Side-chain swaps in an antibody Fv against a tautomerase-like protein

Target, a 4-oxalocrotonate tautomerase-like domain-containing protein from Pseudonocardiaceae: MPIFEVHVVADRHPPERLDTLLRELSARYAEVLESPVERVRGFVTAHRAEHVSAGGVTGAEAPYATALVLRGRPAEQRHRLIAAFTDVLVDVLGAARGSVRVRIEQVDPDDWGIAGVPAAAARAAEIAARAGGQP

Starting Fv, with heavy (HC) and light (LC) chains each numbered sequentially: VH: EVKLVESGGGLVKPGGSLKLSCAASGFSFYNYYMSWVRQSPEKRLEWVAEVSPKGNKKYYPDTVTGRFTISRDNAKNILYLEMSSLRSEDTAMYYCTRLRYSLENKRFLAYWGQGTLVTVSA VL: DILLTQSPASLSASVGETVTITCRASENIKKYLAWYQQKQGKSPQLLVYNADRLKEGVPSRFSGSGSDTQFSLKINTLQPEDFGTYYCQHYNSLPLTFGGGTKLEIK

Co-folded model of the target and the binder:
């Protein structure tokens, strides 16, 4: 259910580095959201250099990541996710920290399907357990 | 740029105490496991403490358990190592390290500070 | 505790040669092994993680290989800046332990 996408310039990173990126982003995403890593999906899109611009300059390495989360996550958790993704992009790609952009997008649980069922229904027990918090 | 700067080393007598600090910048400190590693005069490297991002889980090898305490201040971005009952074999360069997550909850020592020297002698 | 045995303990080589350093683990550590380089008077620096993944910025003449209990670091076409001490380290479980180091000197 947690989904992320990362946009990079093609041919700047060997395939094994992009594999590492996806694995580390998935692990950090799962840790910050306190969710099983098995639920995480990640995608890398490698763009031709002439199809990427940053600051009006084509071909600049300026990684951009988006992460979809179900609405209701506290702002502190979403901010931690922004920071963790930024750190991983710097760690794995060697990107300049100031060039990295991360966007969190919240999705209504009624609009997110899991095996053909809205997350509001499929995750109802987890949501109730979190709200109950007590035993 | 990840930057780790240790301080607080010095000369102490056996049985004494010392508190090391590590100022961290260039990353989201509160998101990372942090560790201390020491290097003896014989150039042997030994991991001596690890602390979770929240500071609530702490781990030590048997060589220092009960004598060393790792802690962190996430508001100030500072990692600490409190050392007590110091012995001559604790003489070493002490490095602050930031761990980097690998799959299956494995973590490796990705970034190292420059170190602070602790000398324990009479 | 997992024991890492590095060999050789020291090595002399000329610029341009290819050298290989080995690390043997006392039990199966899968691929959870890192290699560090330490130059005189400096702290260790990460070269390789997960046995064969090169840290960004490390020259491609470095390569790691192996799994389970047998691991190697290879340096092709040795450069003057490559001499120093190399350490392997496992992170399969706590405690984290290091090999004894391999000192690489210019012949």
């Amino acid at each position: 259910m947690p989904i992320f996408e990362v946009h990079v310039v093609a041919d700047r990173h060997p395939p094994e580095r992009l594999d590492t990126l996806l694995r580390e982003l998935s692990a950090r995403y799962a840790e910050v959201l306190e969710s099983p890593v098995e639920r995480v999906r990640g995608f890398v899109t490698a763009h031709r250099a002439e199809h990427v611009s940053a600051g009006g300059v084509t071909g600049a390495e300026a990684p951009y990541a988006t992460a979809l989360v179900l609405r209701g996550r506290p702002a502190e958790q979403r901010h931690r996710l922004i920071a963790a993704f930024t750190d991983v992009l710097v760690d794995v790609l060697g990107a300049a920290r100031g060039s990295v952009r991360v966007r969190i997008e919240q999705v209504d649980p009624d609009d997110w399907g899991i095996a053909g069922v809205p997350a509001a229904a499929a995750r109802a027990a987890e949501i109730a357990a979190r709200a109950g918090g007590q035993p | 740029e990840v930057k780790l700067v240790e301080s607080g080393g010095g000369l102490v007598k056996p049985g004494g105490s010392l508190k090391l600090s590590c100022a961290a910048s260039g990353f989201s400190f509160y998101n990372y496991y942090m560790s201390w590693v020491r290097q003896s005069p014989e150039k042997r490297l030994e991991w001596v403490a690890e602390v979770s991002p929240k500071g609530n889980k702490k781990y030590y090898p048997d060589t220092v358990t009960g004598r060393f305490t790792i802690s962190r201040d996430n508001a100030k971005n500072i990692l600490y190592l409190e050392m007590s009952s110091l012995r001559s074999e604790d003489t070493a360069m002490y490095y602050c390290t930031r761990l980097r997550y690998s799959l299956e909850n494995k973590r490796f020592l990705a970034y190292w500070g420059q170190g602070t020297l602790v000398t324990v002698s009479a | 505790d997992i024991l890492l045995t590095q060999s050789p303990a020291s090595l002399s080589a000329s610029v341009g040669e290819t050298v290989t350093i080995t690390c043997r683990a006392s039990e199966n550590i899968k691929k959870y092994l890192a290699w560090y380089q330490q130059k005189q008077g400096k702290s260790p620096q990460l070269l390789v993680y997960n046995a064969d993944r090169l840290k960004e910025g490390v020259p491609s003449r470095f390569s790691g290989s192996g799994s389970d209990t047998q691991f190697s670091l290879k340096i092709n076409t040795l450069q003057p800046e490559d001499f120093g001490t190399y350490y392997c380290q496992h992170y399969n479980s706590l405690p984290l332990t290091f090999g004894g180091g391999t000192k690489l000197e210019i012949k």

All structures and binding effects described here were computed, and none was measured.

Step 1. Carrying HC L99S and S102Y, the binder was predicted to bind the target far less readily. Neither HC Leu99 nor HC Ser102, both in CDR-H3, had held a steady target contact, and the variant could not be placed on the target with confidence. Lost contacts therefore did not explain the drop, though a change in loop shape might have. The starting design remained the template.

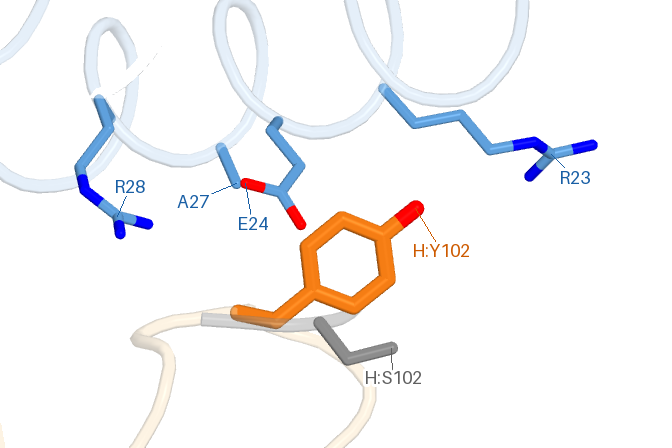
HC S102Y near target Arg23, Glu24, Ala27 and Arg28, with the old side chain gray, the new one orange and the target residues blue. Each close-up shows one of several predicted models, with close polar atoms joined by dashes; a bond that most other predictions lack is treated as absent in the text.

Step 2. When it came to HC S28R and LC E56D, predicted binding got much worse. HC Ser28 in CDR-H1 had rested against target Ala83 and hydrogen-bonded to target Asp87. LC Glu56 in CDR-L2 had formed a salt bridge with target Arg17 and lain against target Leu93 and Gly94. No reliable complex emerged. Arginine may have been too bulky for the serine's site, but its effect could not be separated from that of the shorter acid. Both swaps were dropped.

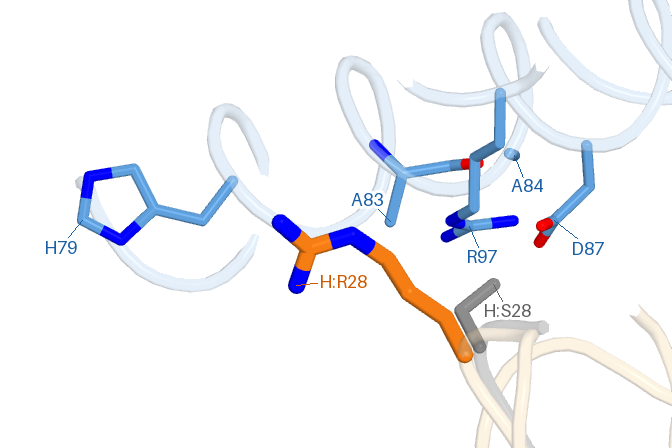
HC S28R, overlaid on the template's pose, near target His79, Ala83, Asp87 and Arg97.

Step 3. With HC P53D and K54Y, the binder's modelled grip was far weaker. In CDR-H2, HC Pro53 had only grazed target Glu31, and HC Lys54 target Glu34. The variant found no convincing binding position. Adding an acid and removing a base beside these glutamates plausibly caused repulsion, and losing proline may have loosened the loop. The template was unchanged.

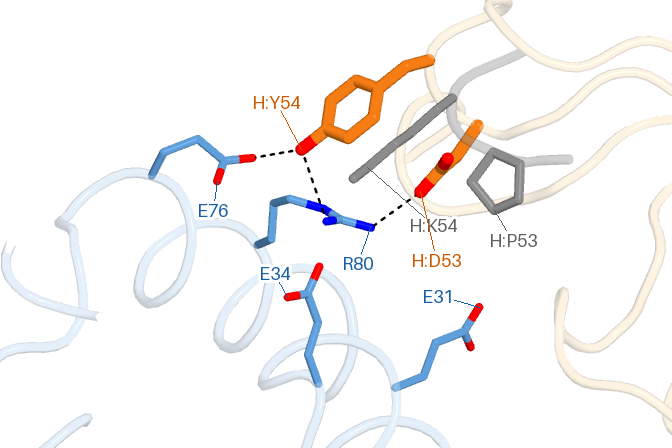
HC P53D and K54Y near target Glu31, Glu34, Glu76 and Arg80.

Step 4. Given HC Y101I and LC R53N, the binder was expected to bind about as before. HC Ile101 leaned on target Arg28 as the tyrosine had. LC Asn53 kept a hydrogen bond to target Thr20 but gave up the arginine's salt bridge with target Asp19 and its contacts with target Glu16. Those interactions seemed dispensable, unless the swaps offset each other. Neither was carried forward.

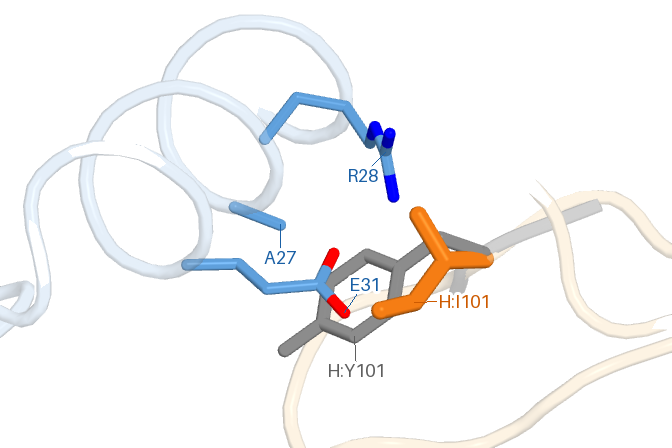
HC Y101I beside target Ala27, Arg28 and Glu31.

Step 5. For HC F27N and Y30Q, computed binding fell sharply. HC Phe27 had only brushed target Asp87 and Arg97, while HC Tyr30 had packed against target Arg80. The variant's placement was uncertain. Replacing both rings with amides may have cost that packing along with internal support for CDR-H1. The template stood.

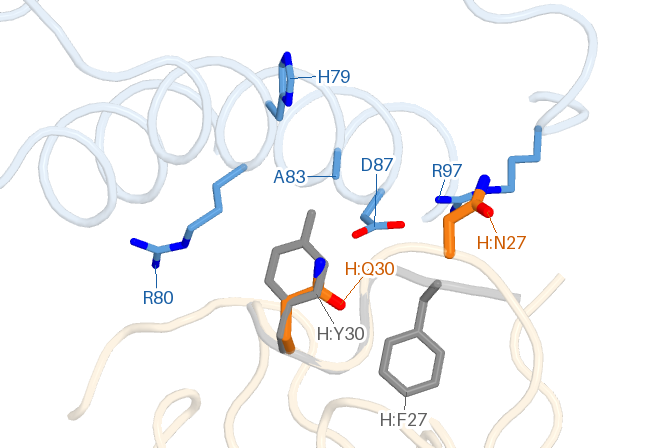
HC F27N and Y30Q, overlaid on the template's pose, near target Arg80, Asp87 and Arg97.

Step 6. With HC R100K and LC E56N, the binder was predicted to grip far worse. HC Arg100 had formed a salt bridge with target Glu24 and packed against target Glu24 and Asp91. No dependable pose remained to inspect. Lysine kept the charge but lacked arginine's broad, flat tip, and LC Asn56 had no charge to pair with target Arg17. Either loss could have mattered, and neither swap was kept.

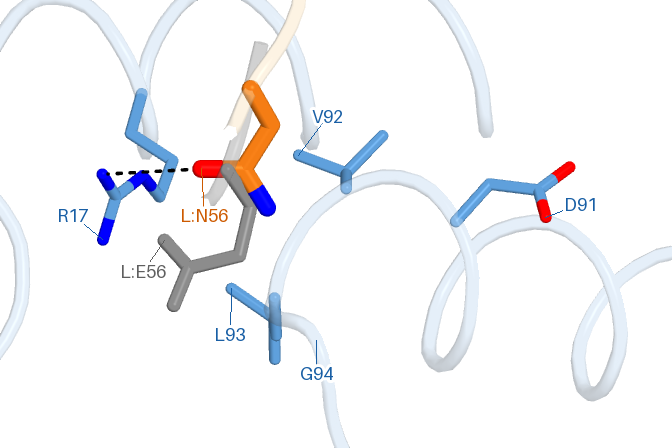
LC E56N near target Arg17, Leu93 and Gly94.

Step 7. Bearing HC Y32G and Y101F, the binder was modelled as binding more readily. HC Gly32 lost the tyrosine's packing against target Asp87, yet nearby HC Ser28 gained a hydrogen bond to target Arg97. HC Phe101 stayed against target Arg28 and also reached target Glu31. Removing the bulky ring at HC position 32 may have let the loops settle better, although this step did not isolate either swap. The variant became the template.

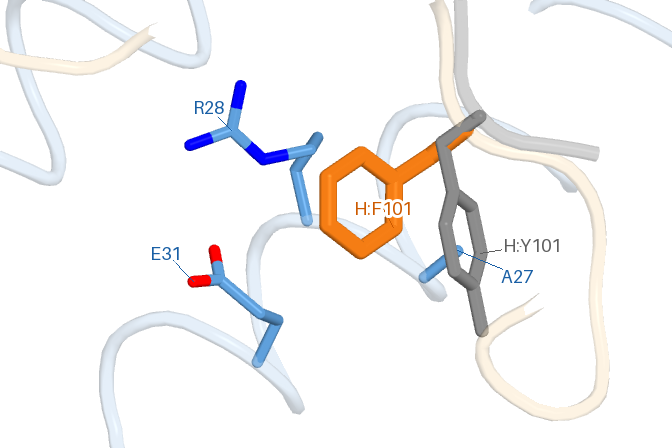
HC Y101F beside target Ala27, Arg28 and Glu31.

Step 8. As for HC S28T and R98H, predicted binding got much worse. HC Thr28 touched target Ala83 and kept the side-chain hydrogen bond to target Asp87, but lost the backbone bond to that residue and the bond to target Arg97. HC His98, shorter and mostly neutral, gave up the arginine's salt bridge with target Asp91, a plausible part of the cost. LC Arg53 also lost its hydrogen bond to the backbone of target Glu16. The step 7 template was retained.

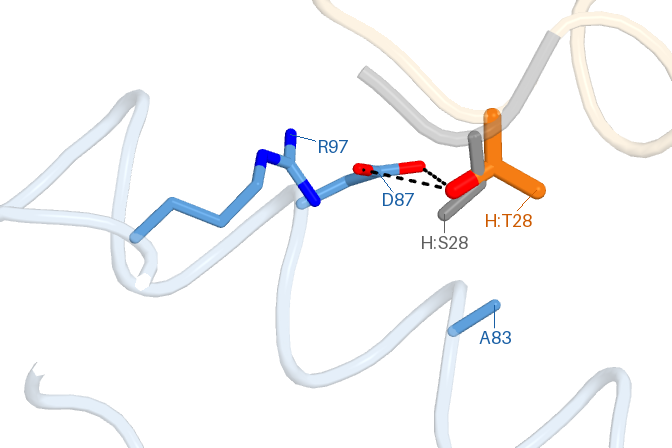
HC S28T near target Ala83, Asp87 and Arg97.

Step 9. With HC F101Y and S102Y, the binder's computed grip improved. Restored HC Tyr101 lay against target Ala27 and Arg28 and hydrogen-bonded to target Glu31. HC Ser102 had scarcely reached target Ala27, whereas HC Tyr102 packed against target Arg23 and Glu24. Tyrosine probably suited this helix because its ring can cover the carbon stems of charged side chains while its hydroxyl stays in polar surroundings. Elsewhere, HC Lys54 gained a salt bridge with target Glu34, and HC Ser28 lost its bond to target Arg97. Both swaps joined HC Gly32 in the template.

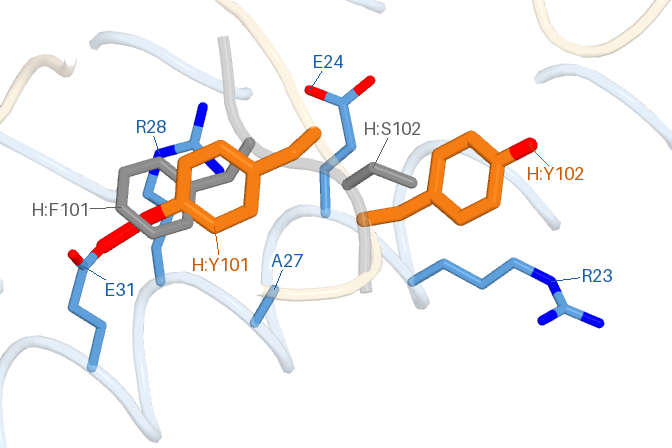
HC F101Y and S102Y along target Arg23, Glu24, Ala27, Arg28 and Glu31.

Step 10. Carrying HC N31E and L99I, the binder was predicted to bind far less readily. HC Asn31 had hydrogen-bonded to the backbone and side chain of target Arg80 and touched target Ala84. HC Glu31 instead formed salt bridges with target Arg28 and Arg80, while HC Ile99 lost the leucine's faint contact with target Arg28. HC Ser28 traded its side-chain bond to target Asp87 for one to target Arg97, and HC Leu103 met target Arg23. HC Lys54 parted from target Glu34, and HC Tyr102 from target Glu24. The new charge pairs apparently did not repay this rearrangement, and the template stayed.

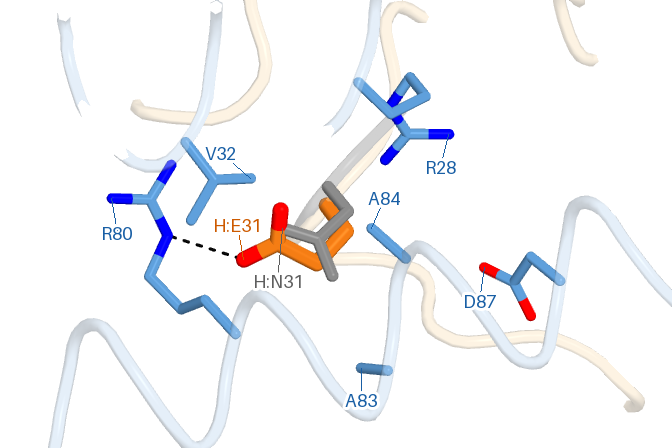
HC N31E near target Arg28, Arg80, Ala84 and Asp87.

Step 11. When it came to HC N31W and K54W, modelled binding dropped steeply. No trustworthy complex was obtained. Tryptophan probably fitted poorly where compact HC Asn31 had bonded to target Arg80, and it could not replace the salt bridge from HC Lys54 to target Glu34. Both swaps were discarded.

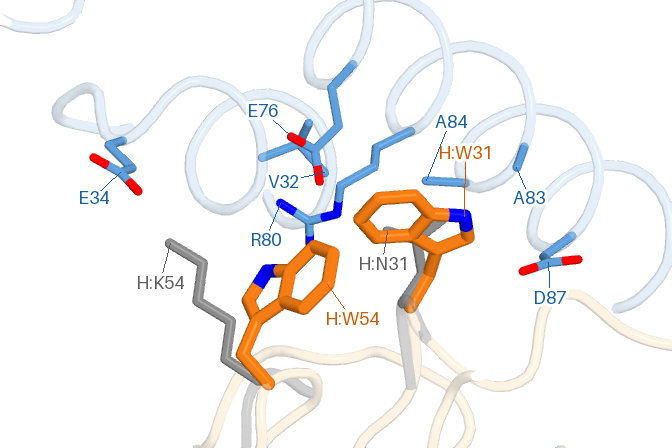
HC N31W and K54W, overlaid on the template's pose, near target Glu34, Arg80 and Ala84.

Step 12. With HC N31G and Y33L, the binder was expected to grip much worse. Glycine removed the amide that had bonded to target Arg80. HC Tyr33 had only skimmed target Glu31, so any cost of replacing it may have come through loop support. The variant had no well-defined position on the target, and the template was unchanged.

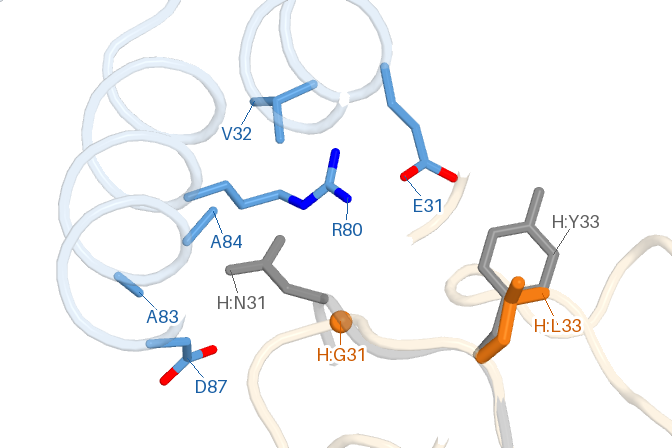
HC N31G and Y33L, overlaid on the template's pose, near target Glu31, Arg80 and Ala84.

Step 13. Given HC N31L and R100M, the binder was computed to bind far less readily. Both swaps roughly preserved size while removing polarity. Leucine could not reproduce the hydrogen bonds from HC Asn31 to target Arg80, nor methionine the salt bridge from HC Arg100 to target Glu24. No reliable pose resulted, suggesting that shape alone was insufficient at one or both sites. Neither swap was adopted.

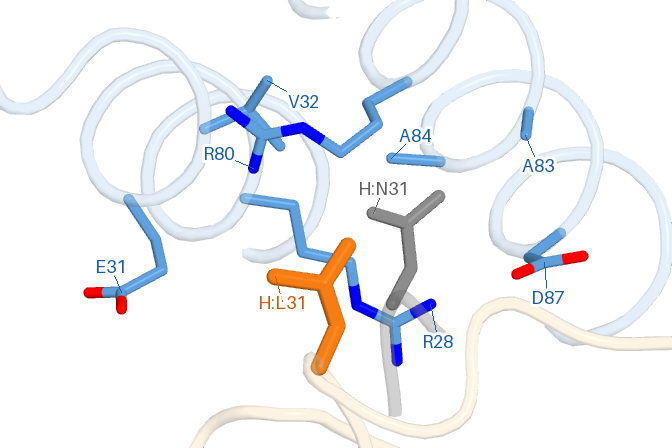
HC N31L near target Arg28, Val32, Arg80 and Ala84.

Step 14. For HC F108Y and LC E56D, predicted binding got worse. HC Tyr108 hydrogen-bonded to target Glu24, which the phenylalanine had hardly touched. LC Asp56 stayed against target Leu93 and Gly94 and made a salt bridge with target Arg17 that this template lacked. HC Arg100 also gained a bond to the backbone of target Asp91. These added contacts did not explain the decline, and the step 9 template remained.

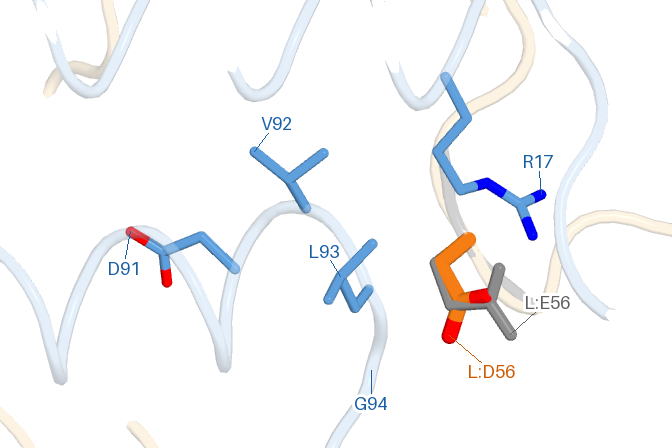
LC E56D near target Arg17, Asp91, Leu93 and Gly94.

Step 15. With HC Y33S and LC E56G, the binder's modelled grip was much poorer. Glycine removed the side chain that had rested on target Leu93 and Gly94, and serine removed the ring near target Glu31. The variant could not be positioned reliably, perhaps because the smaller residues left their loops less well supported. The template stood.

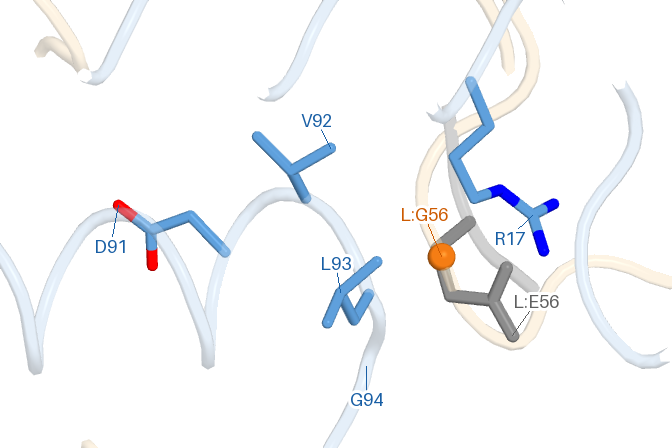
LC E56G near target Arg17, Leu93 and Gly94.

Step 16. Bearing HC G32A and L99S, the binder was predicted to bind more readily. Neither glycine nor alanine at HC position 32 held a steady target contact, and HC Ser99 lost the leucine's marginal touch on target Arg28. The contacts offered no explanation. Alanine may have stiffened CDR-H1, or serine may have eased crowding at the base of CDR-H3. Both swaps entered the template.

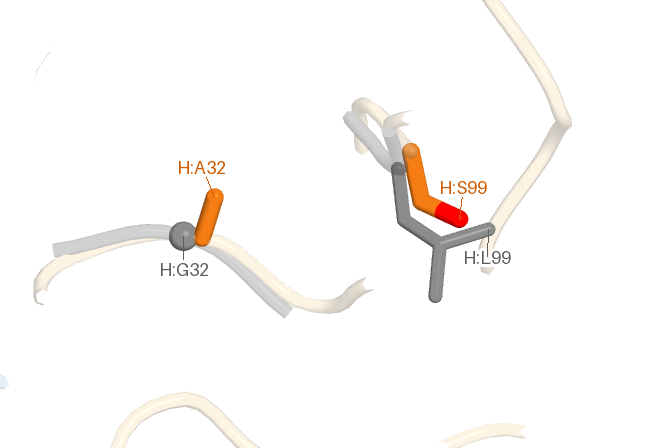
HC G32A and L99S, with no target residue close enough to be drawn.

Step 17. As for HC R100K and E104R, computed binding got far worse. HC Lys100 kept the salt bridge with target Glu24 and added one with target Asp91. HC Arg104 made no steady contact but removed the like-charge approach of HC Glu104 to target Glu31, and HC Tyr101 gained packing against target Ala27. These seemingly favorable changes left the drop unexplained, though R100K had also been part of the loss in step 6. Neither swap was kept.

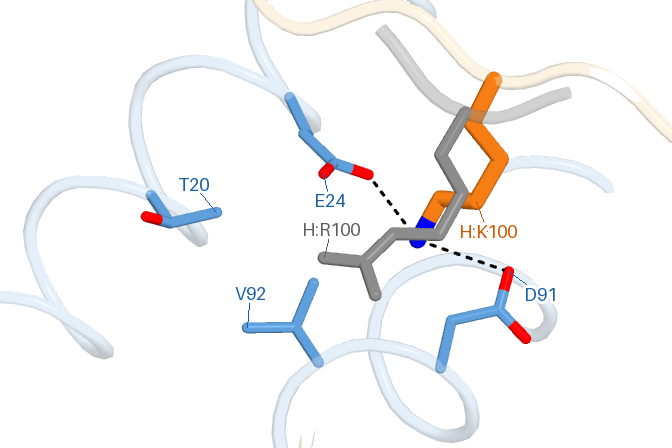
HC R100K near target Thr20, Glu24, Asp91 and Val92.

The step 16 template was the best design overall and was predicted to bind far better than the start, from which it differed by HC Y32A, L99S and S102Y.

Final Fv: VH: EVKLVESGGGLVKPGGSLKLSCAASGFSFYNAYMSWVRQSPEKRLEWVAEVSPKGNKKYYPDTVTGRFTISRDNAKNILYLEMSSLRSEDTAMYYCTRSRYYLENKRFLAYWGQGTLVTVSA VL: DILLTQSPASLSASVGETVTITCRASENIKKYLAWYQQKQGKSPQLLVYNADRLKEGVPSRFSGSGSDTQFSLKINTLQPEDFGTYYCQHYNSLPLTFGGGTKLEIK

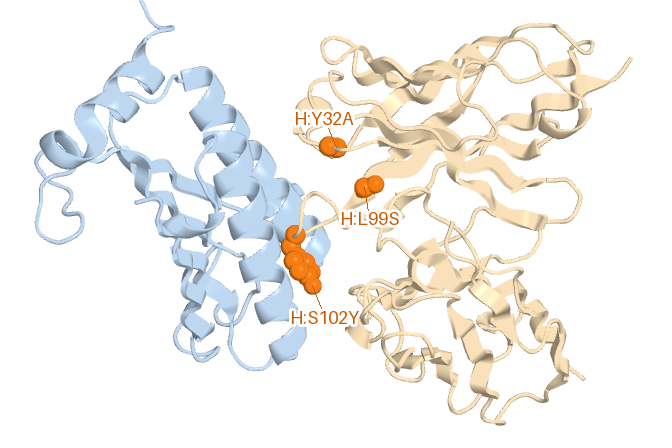
The whole final complex, with the target pale blue, the binder pale orange and the side chains that differ from the start as orange spheres.

The final design differed from the poorly faring step 1 variant only in having alanine instead of tyrosine at HC position 32. Alongside HC Ser99 and Tyr102, the predictions therefore strongly favored the small residue there, even though it made no steady target contact.

At the interface, the predictions favored compact polar side chains in CDR-H1, with HC Ser28 bonding to target Asp87 and HC Asn31 to target Arg80, beside the ring of HC Tyr30. They favored bases facing the target's acids: HC Arg98 at target Asp91, HC Arg100 at target Glu24 and HC Lys54 at target Glu34. HC Tyr101 and Tyr102 covered the target helix from Arg23 to Glu31, although HC position 101 also appeared to tolerate isoleucine and phenylalanine. HC Tyr111 bonded to target Asp91, and the HC Gly26 backbone to target Arg97. LC Tyr49 and the seemingly replaceable LC Arg53 met target Thr20, while LC Glu56 lay against target Arg17, Leu93 and Gly94.

The predictions disfavored every variant that replaced HC Ser28, Asn31, Tyr33, Lys54, Arg98 or Arg100, or LC Glu56, as well as the joint loss of HC Phe27 and Tyr30. Because swaps came in pairs, the blame on any one position remained an inference. On this evidence, the things to avoid were bulk at HC position 32, loss of the polar anchors, and the assumption that a conservative swap or an extra salt bridge would improve predicted binding.